# Shaping a minibinder for a bacterial sulfurtransferase

The target is a sulfurtransferase from a Gammaproteobacteria bacterium, possibly one domain of the protein.

Target sequence: MALQLDKNGYLNDLEDWDEDAARQLAQLESIQLTEEHWELIELVRRYHMEFDHVPAMRPLVKWVKKIAGPGKGNSIYLHKLFPVSPARQLARISGLPKPTKCL

The starting binder has 82 residues: ETVEEYLRSFGFSEEEIKENLKGYYKSPPDDRETYFHVLKRYVKYAKDKREFIRRFFKAIEEGPEAMNKFMELAEKEKEANQ

The site is a patch of helices and loops. The binder's helix 3 lies against the target's Ile76, His79, Lys80 and the stretch from Pro83 to Ser85, while helix 5 meets the target's Met57, Arg58, Asn74, Ser75 and Ile76.

All structures and binding outcomes here are computed, not measured. Every mutation is in the binder, and each variant is built on and compared with the template, the best design so far.

## M71H

Is the M71H variant predicted to bind less well than the template?

Result: Yes, far less well. Met71, in helix 5, packs against the target's Ser75 and Ile76, and with histidine there no reliable complex emerges. A rigid, polar ring probably cannot replace a flexible, nonpolar chain on this surface.

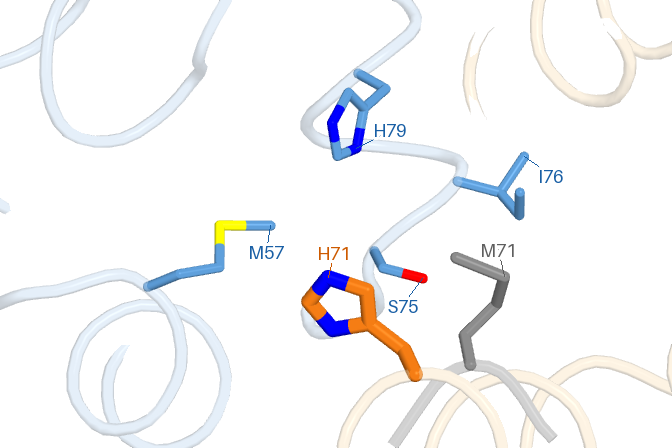
M71H near the target's Met57, Ser75, Ile76 and His79, with the old side chain gray, the new one orange and target residues blue. These views use one predicted model apiece and draw its polar contacts as dashes; the text follows the consensus of the predictions, so the two can differ.

## V38A, Y42S, M67F and K76R

Is this variant a weaker or stronger partner in the models?

Result: Much weaker, it appears, and its placement is uncertain. In the template, Val38 and Tyr42 of helix 3 cover the target's His79, while Met67 and Lys76 of helix 5 touch its Ile76 and Arg58. Shrinking the first pair may strip away packing, but the mutations cannot be judged separately.

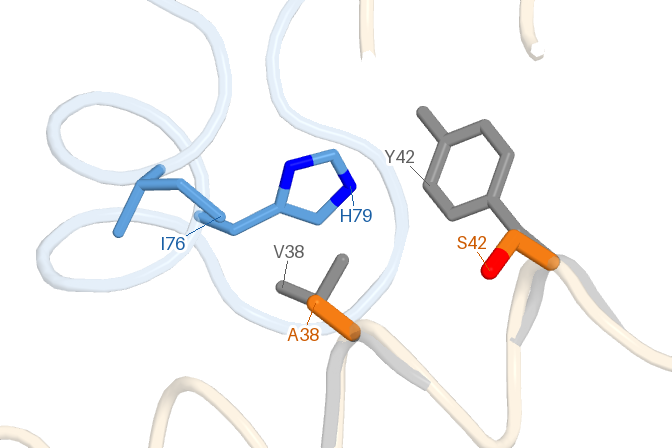
V38A and Y42S laid onto the template's pose, beside the target's Ile76 and His79.

## E75Y

Suppose a colleague expects E75Y to bind more poorly than the template. Do the predictions agree?

Result: No, binding looks comparable, and the template stays. Glu75, in helix 5, lies against the target's Met57 and Arg58. Tyrosine keeps Met57, reaches His79 and hydrogen-bonds to Ser75. The binder shifts, gaining a salt bridge from its Glu65 to the target's Lys65 but losing the one from its Glu79 to Arg58. Gains and losses seem to cancel.

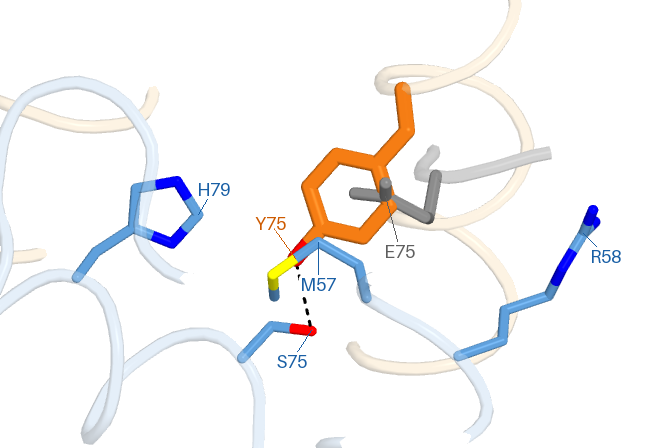
E75Y with the target's Met57, Arg58, Ser75 and His79.

## E75A

Is the target expected to be bound less tightly after E75A?

Result: Yes, far less tightly, with no dependable pose. Alanine is probably too short to reach the target's Met57 and Arg58. Since tyrosine is tolerated here, this template seems to need bulk at position 75 more than charge.

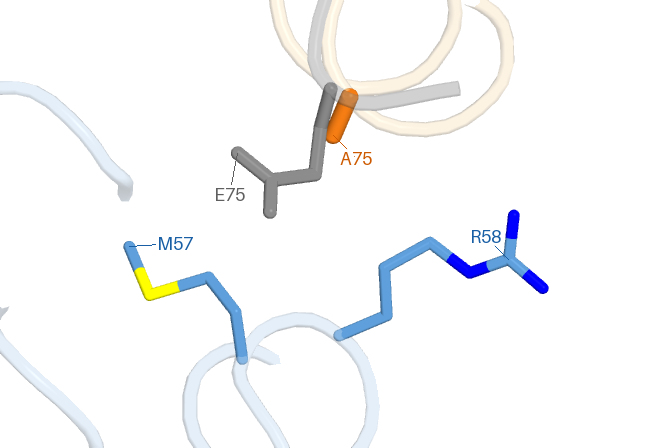
E75A beside the target's Met57 and Arg58.

## T34V, Y35K, Y42H and E75M

Do these mutations leave predicted binding better or worse?

Result: Far worse, and the model cannot settle the complex. The binder's Thr34 and Tyr35, in helix 3, pack on the target's Ile76, Tyr42 on His79, and Glu75 on Met57 and Arg58. A charged lysine against nonpolar Ile76 is one suspect among several.

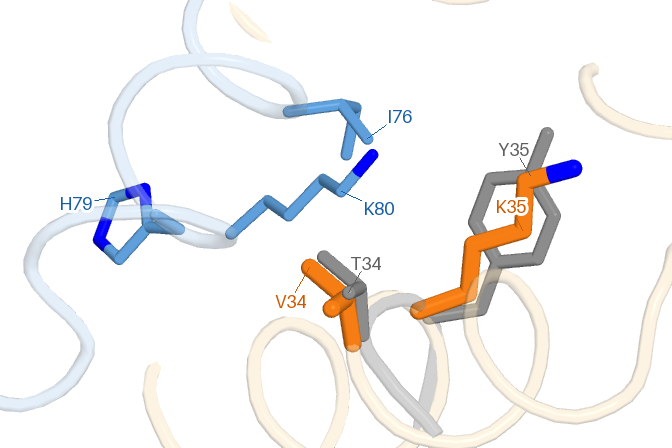
T34V and Y35K laid onto the template's pose, near the target's Ile76, His79 and Lys80.

## T34S, M71N, E75Y and Q82V

Does this variant bind less well than the template in the predictions?

Result: Yes, much less well, with no trustworthy pose. E75Y is neutral alone, and the binder's terminal Gln82 has no steady contact. Suspicion therefore falls on T34S and M71N, which both remove nonpolar surface beside the target's Ile76.

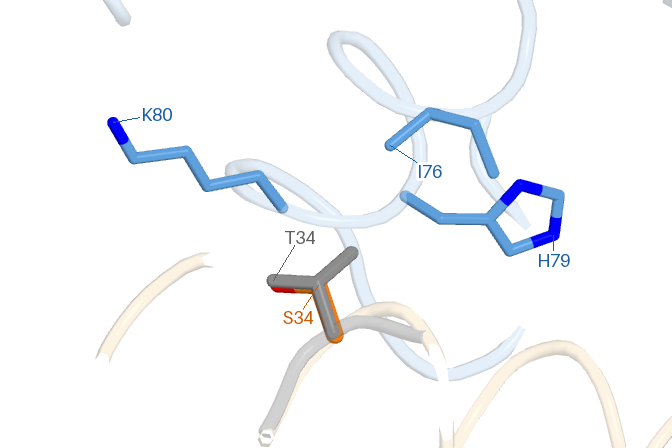
T34S laid onto the template's pose, near the target's Ile76, His79 and Lys80.

## D31I and E72F

Does this pair make a weaker or stronger predicted partner?

Result: Stronger, it appears, and the variant becomes the template. Neither Asp31 in helix 3 nor Glu72 in helix 5 has a steady contact beforehand. Now Phe72 packs on the target's Arg58, a natural partner for an aromatic ring, while Ile31 just grazes Ile76 and Lys80.

The binder also shifts. Its Asp30 and Glu65 form salt bridges with the target's Lys80 and Lys65, and its Asn68 hydrogen-bonds to the Ser75 backbone, while its Glu75 and Lys76 lose their contacts. Either mutation could be responsible for the gain.

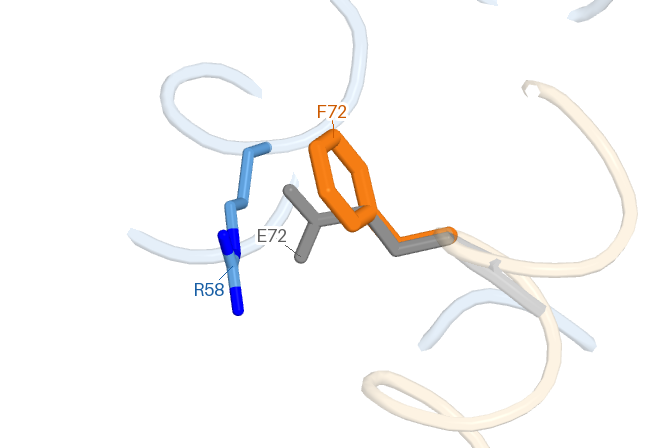
E72F beside the target's Arg58, with the old binder laid onto the new pose.

## V38L and M67Y

Would you be right to expect poorer predicted binding from V38L with M67Y?

Result: Yes, far poorer, and no convincing complex forms. The binder's Val38 rests on the target's His79, and its Met67 on Ile76. Both replacements are larger, so crowding is a plausible cause.

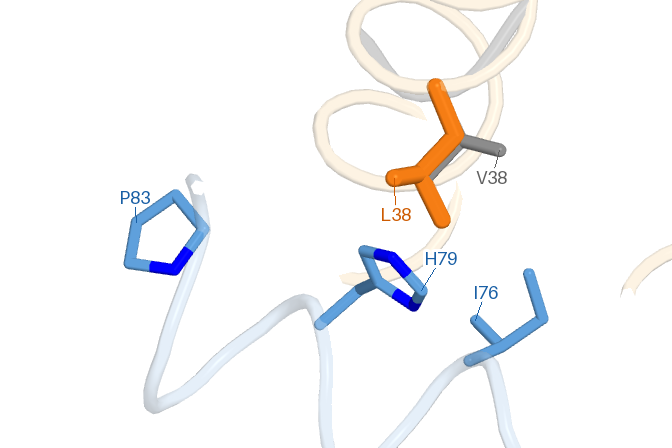
V38L laid onto the template's pose, near the target's Ile76, His79 and Pro83.

## D30L, T34R, Y42R and E65D

Will the modelled binder hold the target less tightly after these mutations?

Result: Yes, much less tightly, and its position is unresolved. Leucine cannot keep the salt bridge from the binder's Asp30 to the target's Lys80. Arginines replace Thr34, which touches Lys80, and Tyr42, which now hydrogen-bonds to His79, so charge repulsion may add to the loss. E65D retains the acid facing the target's Lys65.

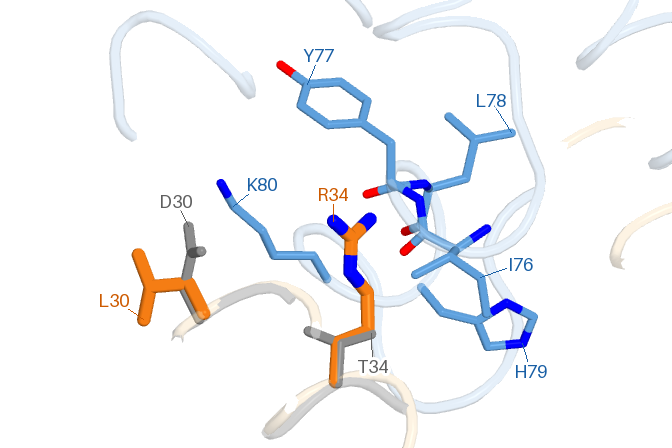
T34R and D30L laid onto the template's pose, along the target's Ile76 to Lys80.

## Y42L and E65N

Is predicted binding better or worse with Y42L and E65N?

Result: Far worse, with no reliable placement. Leucine lacks the hydroxyl that the binder's Tyr42 offers the target's His79, and neutral asparagine cannot form a salt bridge with the target's Lys65. Either loss could matter.

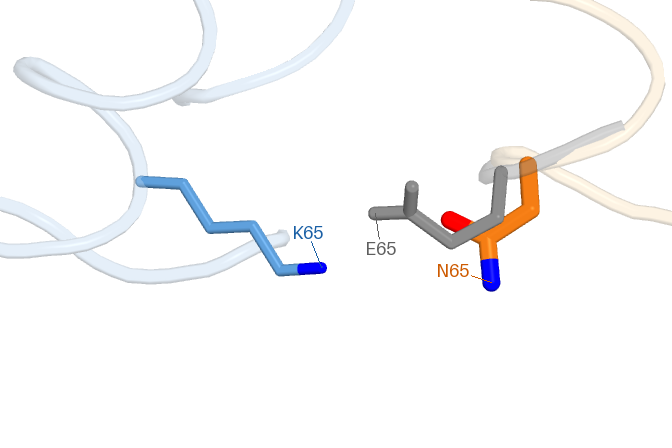
E65N beside the target's Lys65.

## P64V

Is the P64V variant computed to bind less well than the template?

Result: Yes, far less well, and the pose becomes uncertain. Pro64, in helix 5, only brushes the target's Asn74, so contacts do not explain this. Valine, branched next to the backbone, may disturb the helix locally.

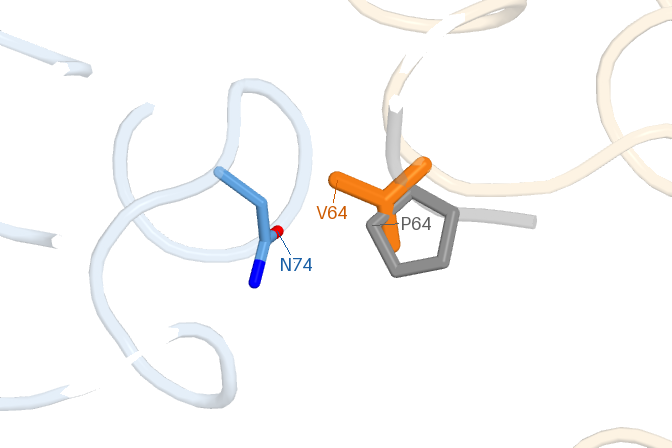
P64V beside the target's Asn74.

## I31L and V38S

Is this variant likely to be a weaker or stronger partner?

Result: Much weaker, the models suggest, with no settled complex. I31L is a conservative change where the binder hardly meets the target. V38S puts a small polar group in place of the valine against the target's His79, making it the likelier, though unproven, cause.

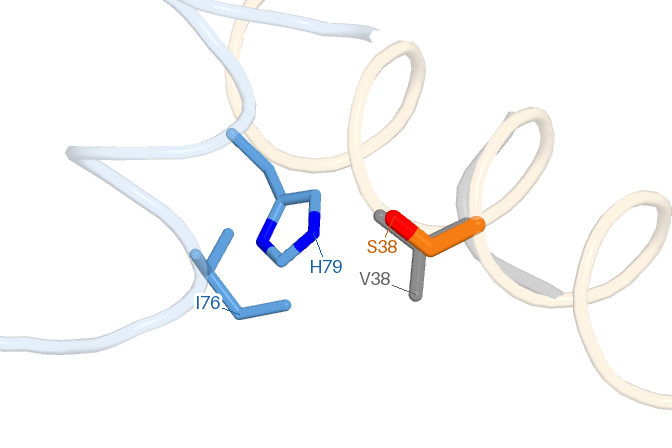
V38S laid onto the template's pose, beside the target's Ile76 and His79.

## N68Q

A colleague suspects that N68Q weakens binding. Do the models bear that out?

Result: Yes, predicted binding drops sharply, and no firm pose remains. Asn68, in helix 5, packs on the target's Asn74 and hydrogen-bonds to the Ser75 backbone. Glutamine carries the same amide one carbon farther out, which probably spoils a close fit.

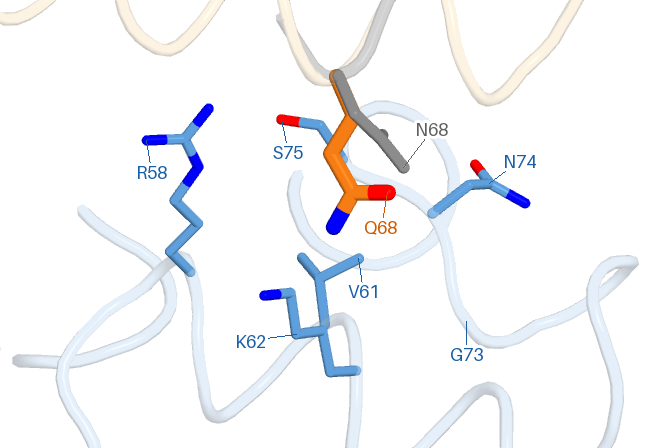
N68Q among the target's Arg58, Val61, Gly73, Asn74 and Ser75.

## V38H and E65N

Is the target predicted to be held less tightly after V38H and E65N?

Result: Yes, far less tightly, without a credible pose. Histidine brings a larger, polar ring to the spot where the binder's Val38 meets the target's His79, and E65N again removes the charge paired with the target's Lys65. Their effects cannot be separated.

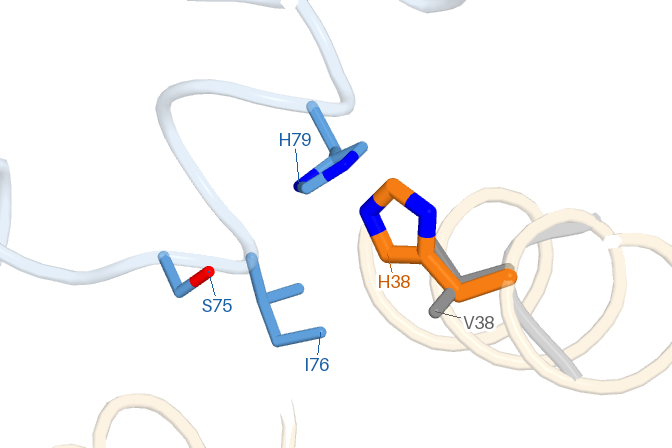
V38H laid onto the template's pose, near the target's Ser75, Ile76 and His79.

## N68D

Does N68D leave modelled binding better or worse?

Result: Better, and this variant is the new template. Asp68 keeps asparagine's packing on the target's Asn74 and its bond to the Ser75 backbone, and adds a hydrogen bond to the Ser75 side chain. Elsewhere, the binder's Ile31 settles on the target's Ile76, and its Phe72 and Lys76 reach Leu103. Set beside N68Q, this suggests that the site favors a short side chain, ideally a strong hydrogen-bond acceptor.

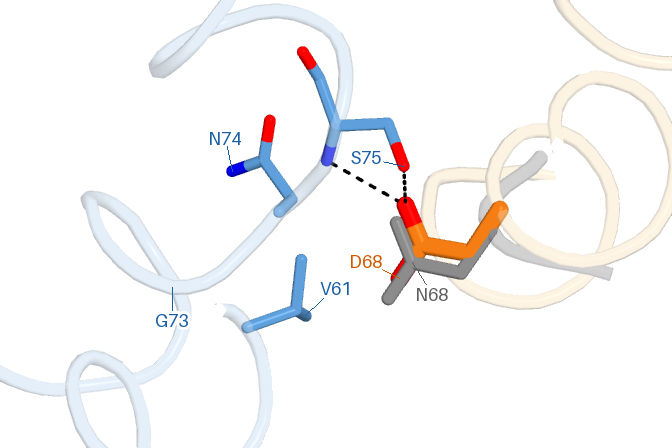
N68D with the target's Val61, Gly73, Asn74 and Ser75.

## R41W and F72Q

Is this variant expected to bind less well than the template?

Result: Yes, far less well. In helix 3, Trp41 packs on the target's Val84, as arginine does. Gln72 still touches Arg58 and even hydrogen-bonds to it, but gives up Leu103. The binder's Lys76 also leaves Leu103, and its Ile31 leaves Ile76. A new hydrogen bond may not repay lost aromatic packing, though tryptophan could share the blame.

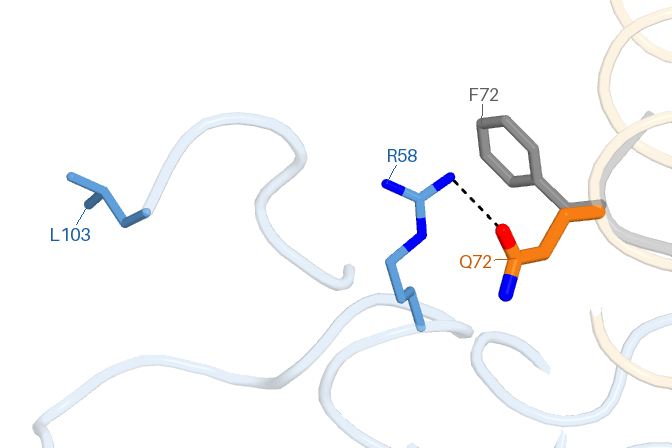
F72Q with the target's Arg58 and Leu103.

## T34S, Y42M, E65T and F72Y

Do these mutations make a weaker or stronger partner in the predictions?

Result: Much weaker, it appears, with no dependable complex. Ser34 offers the target's Ile76 less surface, Met42 lacks the hydroxyl that bonds to His79, and Thr65 has no charge for the target's Lys65. In that company, the mild F72Y change beside Arg58 cannot be assessed.

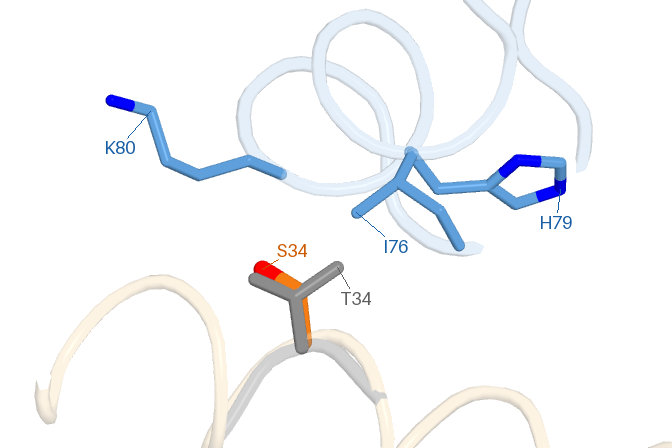
T34S laid onto the template's pose, beside the target's Ile76, His79 and Lys80.

## H37R, R41Q, P64A and E65D

Is it true, as a colleague might think, that this variant is predicted to bind more poorly than the template?

Result: No, it is predicted to bind more strongly, and it replaces the template. In helix 3, His37 has no steady contact in the previous template, whereas Arg37 hydrogen-bonds to the target's His79 backbone and packs on Pro83. Gln41 exchanges packing on Val84 for a hydrogen bond to its backbone.

In helix 5, Asp65 keeps the salt bridge to the target's Lys65, and Ala64 still skims Asn74, so proline is not essential there. The binder's Ile31 loses its packing on Ile76. The new backbone bonds may explain the gain, but no mutation is isolated.

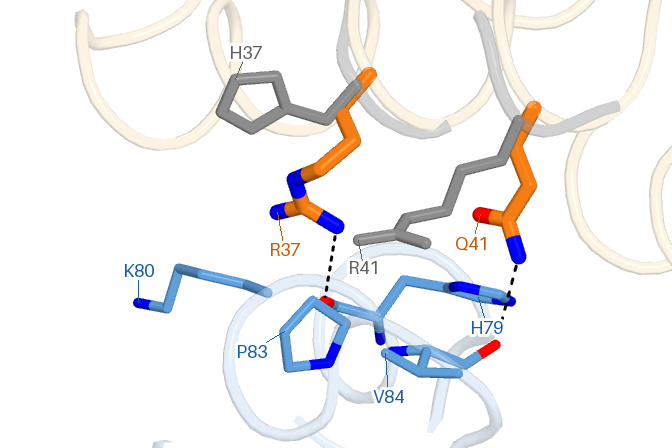
R41Q and H37R with the target's His79, Lys80, Pro83 and Val84.

## What this target wants from a binder

The best design carries D31I, H37R, R41Q, P64A, E65D, N68D and E72F. It is predicted to bind far better than the starting design, with a confidently modelled interface.

Final sequence: ETVEEYLRSFGFSEEEIKENLKGYYKSPPDIRETYFRVLKQYVKYAKDKREFIRRFFKAIEEGADAMDKFMFLAEKEKEANQ

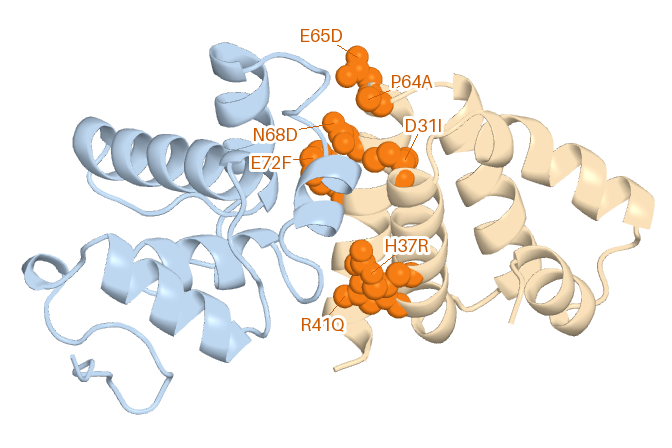
The final complex, with the target pale blue, the binder pale orange and side chains that differ from the start as orange spheres.

The predictions favor a snug, uncharged center. The binder's Thr34, Tyr35, Val38, Tyr42, Met67 and Met71 cover the target's Ser75, Ile76 and His79. Every variant that alters this group fares much worse, although only Met71 is tested alone.

Around that center, the models favor acids at binder positions 30 and 65, facing the target's Lys80 and Lys65, and a short acceptor, aspartate, at 68 for Ser75. The best design also has an aromatic ring at 72 against the target's Arg58, and hydrogen-bond donors at 37 and 41 for the His79 and Val84 backbones. Of these choices, only Asp68 is supported by a single mutation.

The predictions argue against histidine at binder position 71, glutamine at 68, valine at 64 and, in the starting pose, alanine at 75. More tentatively, they discourage resizing Val38, replacing Tyr42, or removing the acids that face the target's lysines.